Substitutions in a minibinder against a bacterial dATP/dGTP diphosphohydrolase N-terminal domain-containing protein

The target is a bacterial dATP/dGTP diphosphohydrolase N-terminal domain-containing protein, possibly just one domain of it.

Target sequence: MNGTELIQKERKRQIESEGWSAKHDSKHTDASLALAAVCYAAPGRLFVRKDYANGPAFEDPWPESWEERHDKREFDGNVLIPNEKLPKKQRIRNLVKAGALIAAEIDRLSHKE

Starting binder: SESFEEAFRRAAERASKRLKKEGGKRGYLRLDVLVYNFDQAEDEEEAKAAVDRLSERYGKLPEALREFGEDYFSIKERFLQ

The predicted pose of the binder on its target:
Amino acid sequence: MNGTELIQKERKRQIESEGWSAKHDSKHTDASLALAAVCYAAPGRLFVRKDYANGPAFEDPWPESWEERHDKREFDGNVLIPNEKLPKKQRIRNLVKAGALIAAEIDRLSHKE
Amino acid sequence: SESFEEAFRRAAERASKRLKKEGGKRGYLRLDVLVYNFDQAEDEEEAKAAVDRLSERYGKLPEALREFGEDYFSIKERFLQ
């Protein structure tokens, strides 16, 4: 099974098993699908600068609006394991999730138009 | 003698074990996020201020992570003399 077939299968699973339809996804107006995809695709840990009234802080880009159960990234206790340090099978699995989430964002944008 | 990386890793391991024992939620401020903010700060006061700003997302800092923060700057001071 090649990469596009794996991504298609994962997108189907997300829709069927987790209820991530285009209609459900249309409720995510904060680019959260794309952010989650980036988190699964990136080789290392990512941090985004958030500017508060009294100065900056650096945060995990994972969507804060999502329930914790949706974050399937690998952790060693309280520390995120960089994707590049994962076993090959898990690294590929995360890339497949990223692709499916990008497809979901495309579907979301296309549905609004 | 112990390197900075070894001292830091041991402190991080202690904090992680305590969070696990306390039944720590993944929604709390993560150790890796804390460390990154500390590395970006010019000093301890800026680091603490940045963590306080993160409270909107992560809530109050767990005891284990607060203690790690103190250890972090103690270790850093020891190796930056």
């Amino acid at each position: 099974m090649n990469g596009t077939e794996l991504i298609q299968k994962e997108r189907k699973r997300q829709i069927e098993s987790e209820g991530w339809s285009a209609k459900h996804d249309s409720k995510h107006t904060d680019a959260s699908l794309a952010l989650a995809a980036v988190c699964y695709a990136a080789p290392g840990r990512l941090f985004v600068r958030k500017d508060y009234a009294n100065g900056p802080a650096f945060e995990d880009p994972w969507p804060e609006s999502w329930e914790e159960r949706h974050d399937k990234r690998e952790f060693d206790g309280n520390v995120l394991i960089p994707n590049e340090k994962l076993p090959k099978k898990q690294r590929i699995r995360n890339l497949v999730k990223a692709g499916a989430l990008i497809a979901a964002e495309i579907d979301r944008l296309s549905h609004k138009e | 003698s112990e390197s900075f990386e070894e001292a830091f890793r041991r402190a991080a391991e202690r904090a992680s074990k305590r969070l696990k024992k306390e039944g720590g939620k993944r929604g709390y401020l993560r150790l890796d996020v804390l460390v990154y903010n500390f590395d970006q700060a010019e000093d301890e006061e800026e680091a603490k201020a940045a963590v306080d700003r993160l409270s909107e997302r992560y809530g109050k800092l767990p005891e284990a992570l607060r203690e790690f923060g103190e250890d972090y700057f103690s270790i850093k001071e020891r190796f930056l003399q």

Every structure here, and every gain, loss or lack of change, is a computational estimate rather than a measurement.

The first trial made L19E and R57E in the binder, and it ranked worse than the starting design, which stayed the parent. Binder L19 had rested against target N78, whereas E19 found no stable partner. Binder R57 had formed a salt bridge with target E59 and hydrogen bonds to the backbone of target D60 and W62. E57 reached target K50 and Y52 instead, but put a negative charge beside target E59 and E64, which was probably unfavorable.

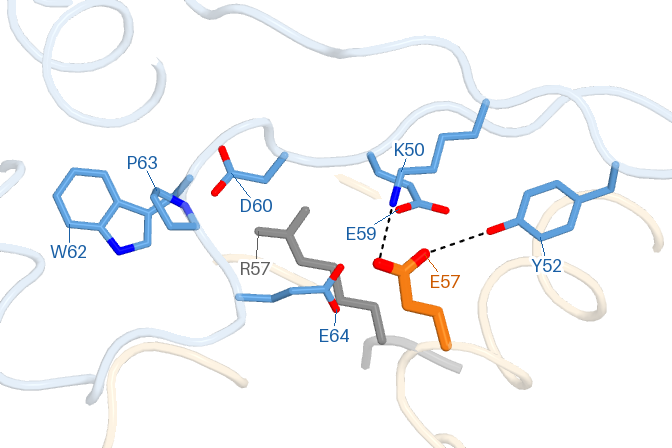
R57E is shown near target K50, Y52, E59 and E64, with the old side chain gray, the new one orange and target residues blue. Only one of the repeated predictions is pictured each time, with dashes for its possible hydrogen bonds; a bond that most other predictions lack is treated as absent in the text.

With R30Y and D32F in trial 2, predicted binding was far weaker. The variant could not be placed reliably on the target, so its new contacts were unknown. In the parent, binder R30 paired with target D60, while binder D32 paired with target R45 and hydrogen-bonded to the backbone of target L80. Neutral aromatic rings could replace neither salt bridge.

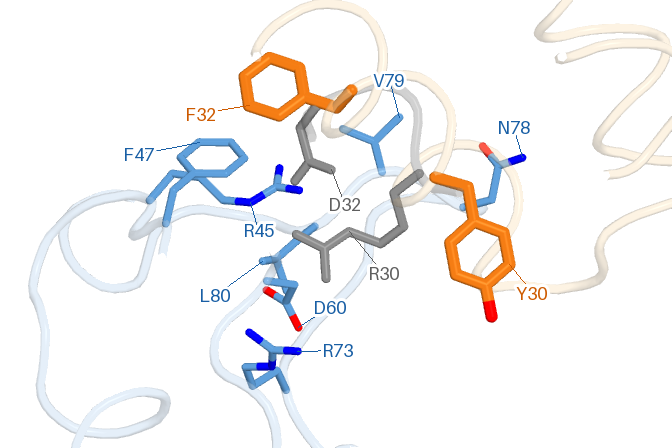
D32F and R30Y are shown with target R45, D60, R73 and L80.

Trial 3 combined D32E and N37D and ranked far worse, with no trustworthy binding geometry. Both look conservative, but glutamate is longer than the aspartate that reached target R45 and L80. Binder N37 had hydrogen-bonded to the backbone of target F58, and aspartate lacks its amide donor. Either change could have been responsible.

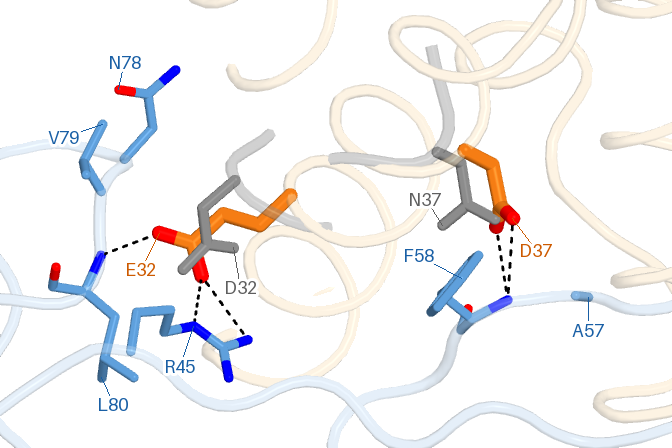
D32E and N37D are shown with target R45, F58 and L80.

D32L with R57K, in trial 4, was expected to hurt a great deal and left the binder's position uncertain. Leucine is shaped somewhat like aspartate but cannot pair with target R45. Lysine preserved the charge facing target E59, though it has fewer hydrogen-bond donors than arginine to offer the nearby backbone.

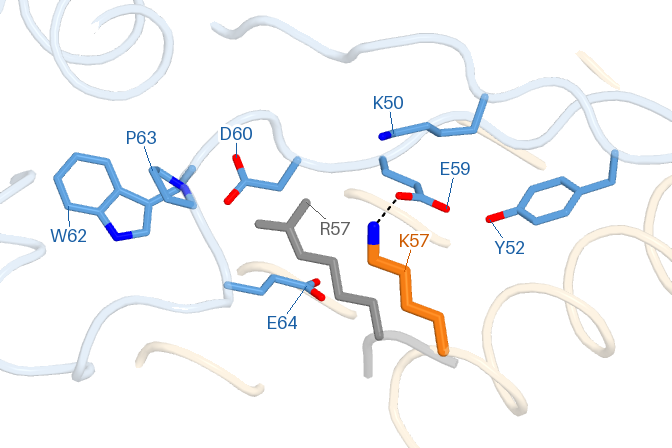
R57K is shown with target E59, D60, W62 and E64.

In trial 5, D32I and N37Y ranked far worse. No dependable complex emerged. Isoleucine removed the charge that had faced target R45, and tyrosine put a large ring where a small amide had met the backbone of target F58.

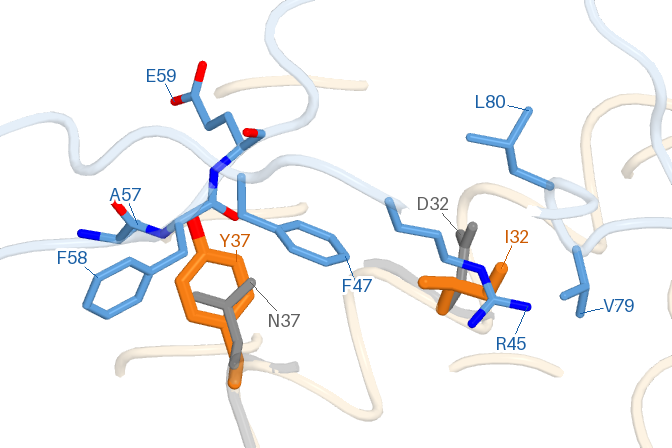
D32I and N37Y, laid onto the earlier design's pose, are shown with target R45, F58 and L80.

Trial 6 paired N37Y with R57Y, and predicted binding was again far weaker, without a reliable placement. Binder D32 was intact this time, so keeping it was not enough. The variant gave up the amide by target F58 and the positive charge by target E59, plausibly loosening its hold on that strand.

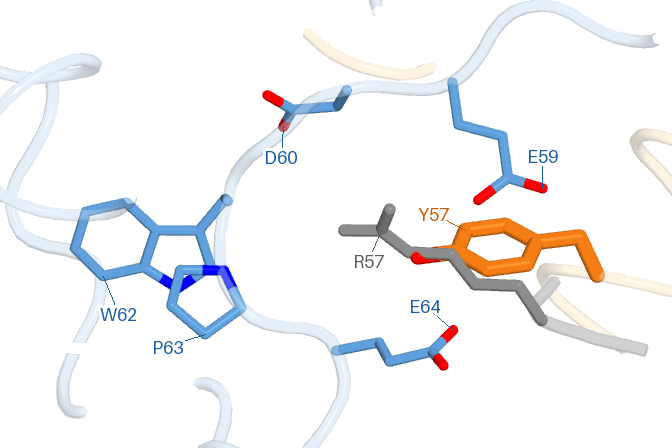
R57Y, laid onto the earlier design's pose, is shown with target E59, D60, W62 and E64.

L29H and R57F made trial 7 rank worse than the parent. Binder position 29 only grazed target N78 with either side chain. F57 lay against target Y52, giving up the arginine's salt bridge and backbone hydrogen bonds, and binder L19 lost touch with target N78. The aromatic contact apparently did not make up for these losses.

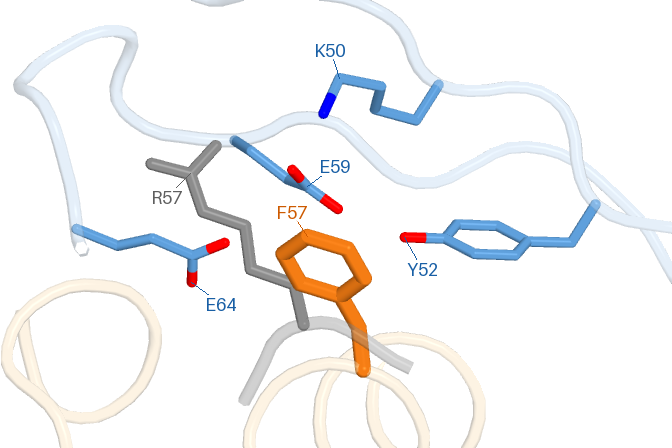
R57F is shown with target Y52, E59 and E64, the old binder laid onto the new pose.

Trial 8 introduced L31S and N37W, a pair expected to hurt badly. The model could not settle on a binding mode. Binder L31 had hydrogen-bonded to target N78 through its backbone and touched target V79. Serine keeps the backbone groups but little of the nonpolar surface, and tryptophan may have been too bulky to stand in for asparagine beside target F58.

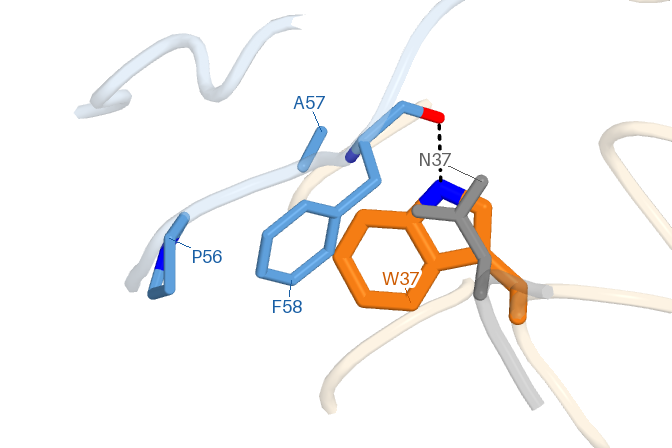
N37W is shown with target P56, A57 and F58.

For trial 9, with R53Y and R57H, predicted binding was weaker. Binder R53 had hydrogen-bonded to the backbone of target N54, G55 and P56. In a shifted pose, Y53 bonded to target Y52 and E59 instead, while H57 touched E59 without a salt bridge. Arginine's long reach and multiple donors probably suited these backbone and acidic sites better.

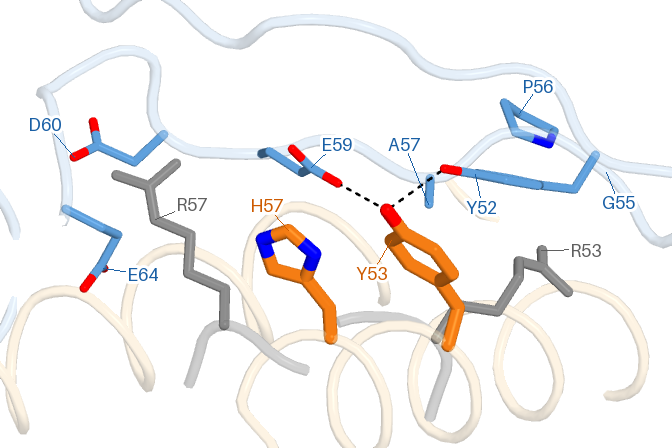
R53Y and R57H are shown with target Y52, G55, P56 and E59.

Trial 10 made S16R and R26Q, ranked better, and became the new parent. Binder S16 had only brushed target D76, G77 and N78, and R16 made no lasting contact. Q26 still touched target E68, but lacked the backbone hydrogen bond and the contact with target F75 that R26 had made. These local changes did not explain the gain. It may have come from a shift in pose, which brought binder Y28 against target N78 and V79 and took binder R30 away from the like charge of target R73.

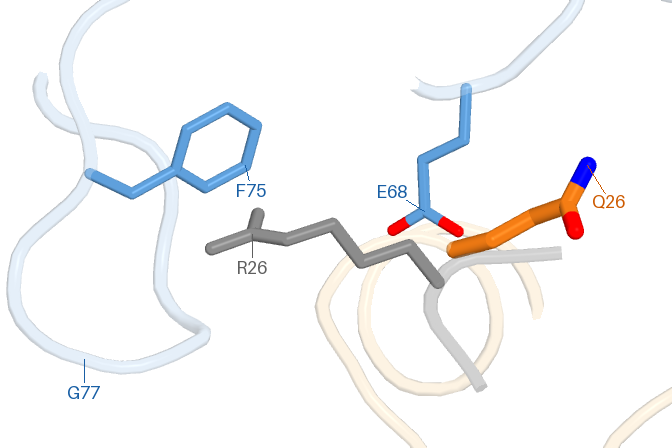
R26Q is shown with target E68, F75 and G77.

Adding G27L and Q40S in trial 11 gave a design that ranked worse than this new parent. L27 gained a contact with target E68, and S40 touched target F58 as Q40 had. However, the pose moved, and binder L19 and Y28 lost interactions with target N78. Glycine may have allowed a loop shape that leucine disfavors, though the smaller residue at 40 could also have mattered.

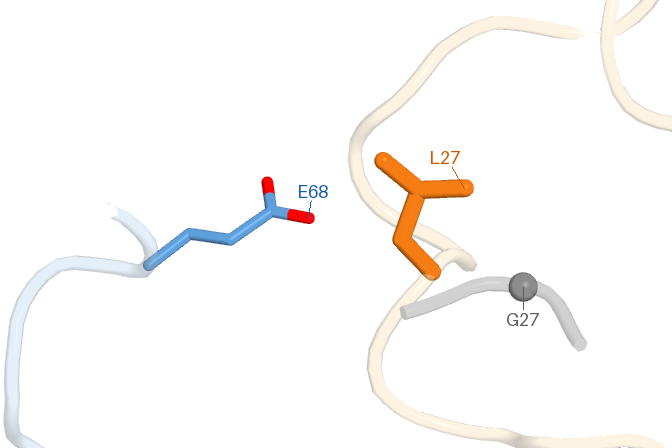
G27L is shown with target E68.

Trial 12 tested Y36D and R57K, and predicted binding was weaker. Binder Y36 had lain against target F47 and F58. D36 kept the F47 contact and gained a salt bridge with target R45, but no longer reached F58. K57 retained the parent's salt bridges with target E59 and E64 while coming close to the positive target K50, and the pose shifted. An added salt bridge was no guarantee of a better design.

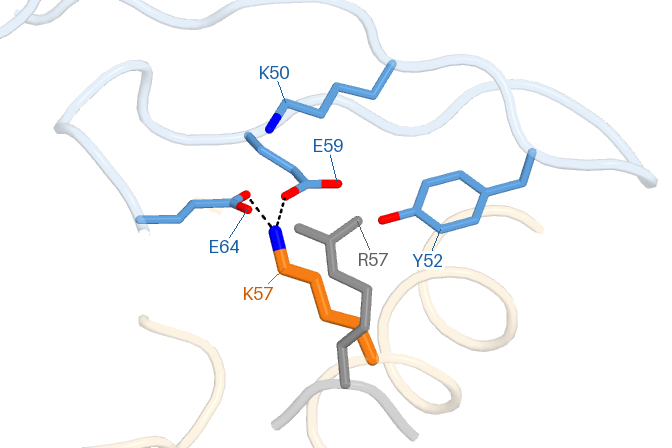
R57K is shown with target K50, Y52, E59 and E64.

In trial 13, E13R and R16S were expected to help, and both were carried forward. Binder position 13 had no stable target contact before or after. The restored S16, in another shifted pose, sat against target G77 and N78 and hydrogen-bonded to both the side chain and backbone of N78. The backbones of binder G27 and L29 also bonded to that asparagine. A small hydroxyl seemed to suit this close approach, although an indirect effect of E13R could not be excluded.

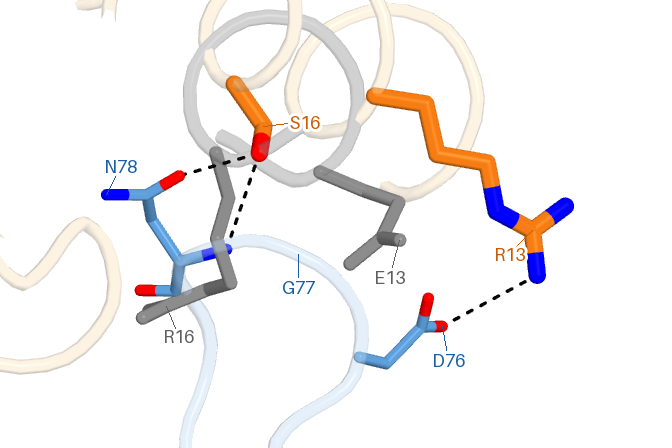
R16S and E13R are shown with target D76, G77 and N78, the old binder laid onto the new pose.

Trial 14 brought in Q40M and R53S and ranked worse. M40 maintained the contact with target F58. S53 still touched target Y52 and bonded to the backbone of target G55, but lost the arginine's bonds to target N54 and P56, presumably because it was too short to span the turn. Farther away, binder S16 and G27 lost hydrogen bonds to target N78.

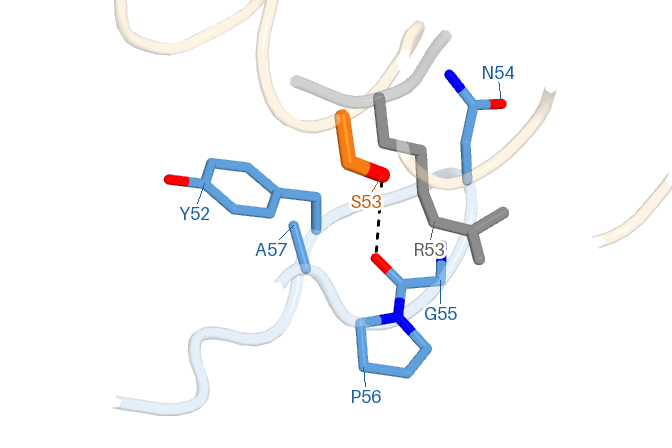
R53S is shown with target Y52, N54, G55 and P56.

Predicted binding was also weaker with Q40R and E56L in trial 15. Binder position 40 still touched target F58, and binder position 56 still touched target Y52, so the local contacts offered no clear explanation. Elsewhere, binder S16 lost its hydrogen bonds to target N78, and binder R30 no longer nestled against target D60.

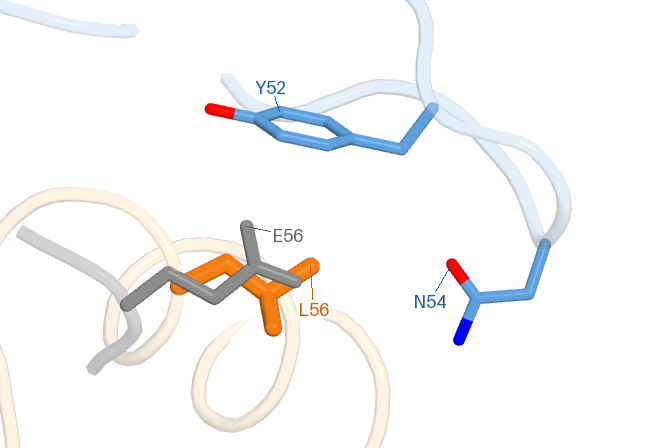
E56L is shown with target Y52 and N54.

Trial 16, with L29I and Y36Q, ranked better and became the parent. I29 kept the backbone hydrogen bond to target N78, and Q36 touched target F47 and F58 just as tyrosine had. The gains were nearby, where binder D32 bonded to the backbone of target L80 and binder V33 reached target E59 and D60. Glutamine, slimmer than tyrosine and longer than aspartate, may have let the helix sit closer while still reaching both rings, but its effect was not separated from that of L29I.

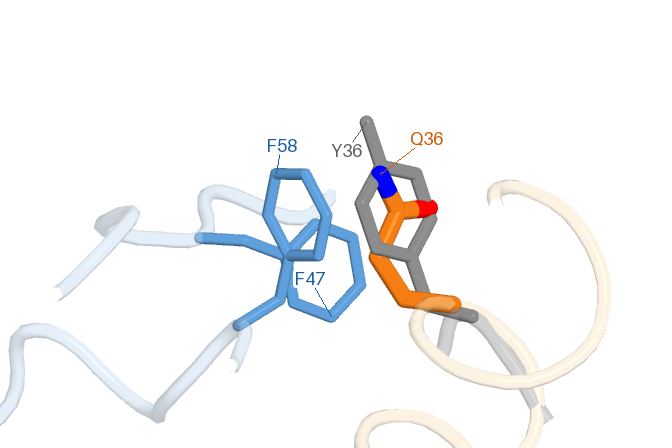
Y36Q is shown with target F47 and F58.

K25L and V33S were expected to hurt considerably in trial 17. Binder K25 had been only marginally near target E64 and E68, and L25 had no persistent contact. Binder V33 had fitted against target F47, E59 and D60, whereas S33 merely skimmed that area. Binder S16 and G27 also lost hydrogen bonds to target N78. Losing valine's nonpolar bulk was the likelier cause, though it was not isolated.

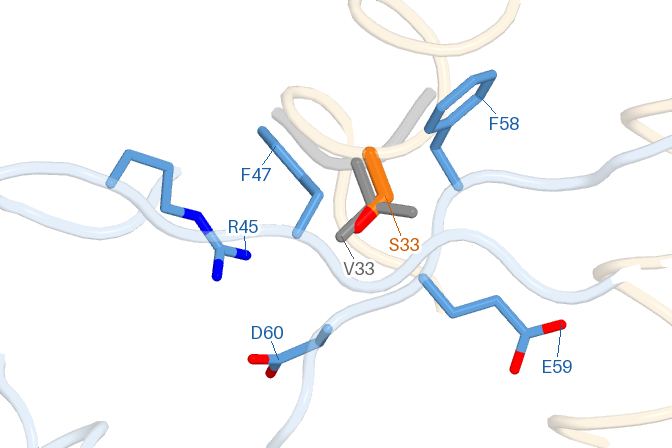
V33S is shown with target R45, F47, F58, E59 and D60.

In trial 18, F8Y and N37Y ranked far worse, and no credible arrangement was found. Binder F8 had hardly reached target V79, whereas binder N37 had bonded to the backbone of target F58. Like the earlier replacements of N37, this pointed to a need for the small amide, although a hydroxyl at position 8 might have disturbed the binder's own fold.

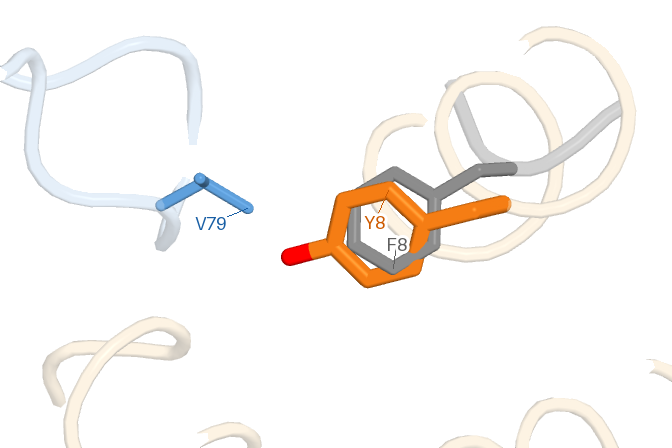
F8Y, laid onto the earlier design's pose, is shown with target V79.

Trial 19 made L19Q and L31S, and predicted binding was far weaker. Both binder leucines had lain against target N78. Q19 scarcely reached it, and S31 hydrogen-bonded to it but lost the leucine's close packing and backbone-to-backbone bond. Binder S16 lost its hold on target G77 and N78 as well. The leucines probably helped shape the site around this asparagine, even though it is polar.

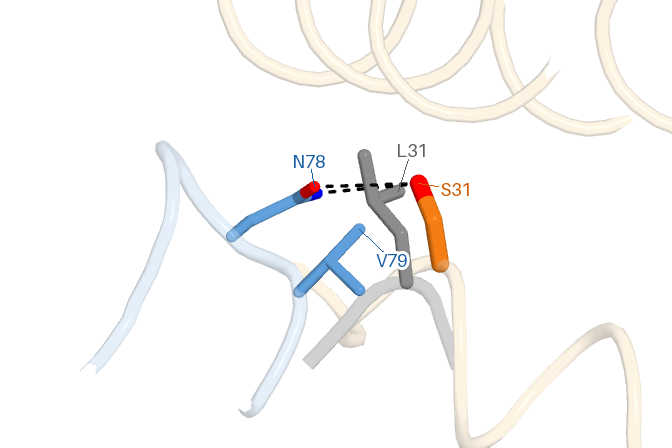
L31S is shown with target N78 and V79.

The best design was the one from trial 16, which ranked far better than the start and had a confidently predicted interface. It carried E13R, R26Q, L29I and Y36Q, with position 16 back at its original serine.

Final binder: SESFEEAFRRAARRASKRLKKEGGKQGYIRLDVLVQNFDQAEDEEEAKAAVDRLSERYGKLPEALREFGEDYFSIKERFLQ

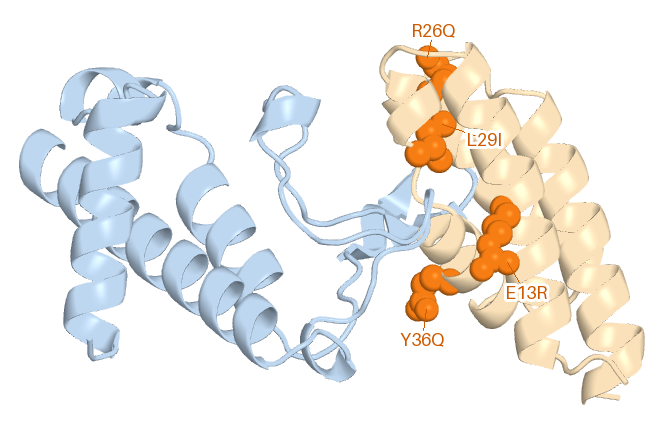
The whole final complex is shown with the target pale blue, the binder pale orange and the side chains that differ from the start as orange spheres.

Since substitutions always came in pairs, the preferences at single positions are inferences. The predictions favor a binder that surrounds target N78, using a small hydroxyl at binder 16, backbone hydrogen bonds from binder 27, 29 and 31, and leucines at binder 19 and 31. In the middle of the interface, they favor aspartate at binder 32 for target R45 and the L80 backbone, and asparagine at binder 37 for the target F58 backbone. Every variant that replaced either ranked far worse, even with a close chemical relative. Target F47 and F58 appear well served by valine at binder 33 and glutamines at 36 and 40, with no need for an aromatic partner.

The predictions also favor arginines at binder 30 for target D60, at 53 for the backbone of target N54 to P56, and at 57 for target E59 and its neighbors. They argue against aromatic replacements for those arginines, a negative charge at 57, bulky rings at 37, and polar replacements for L19, L31 or V33. A new contact was generally a poor trade when it came with a looser hold on target N78.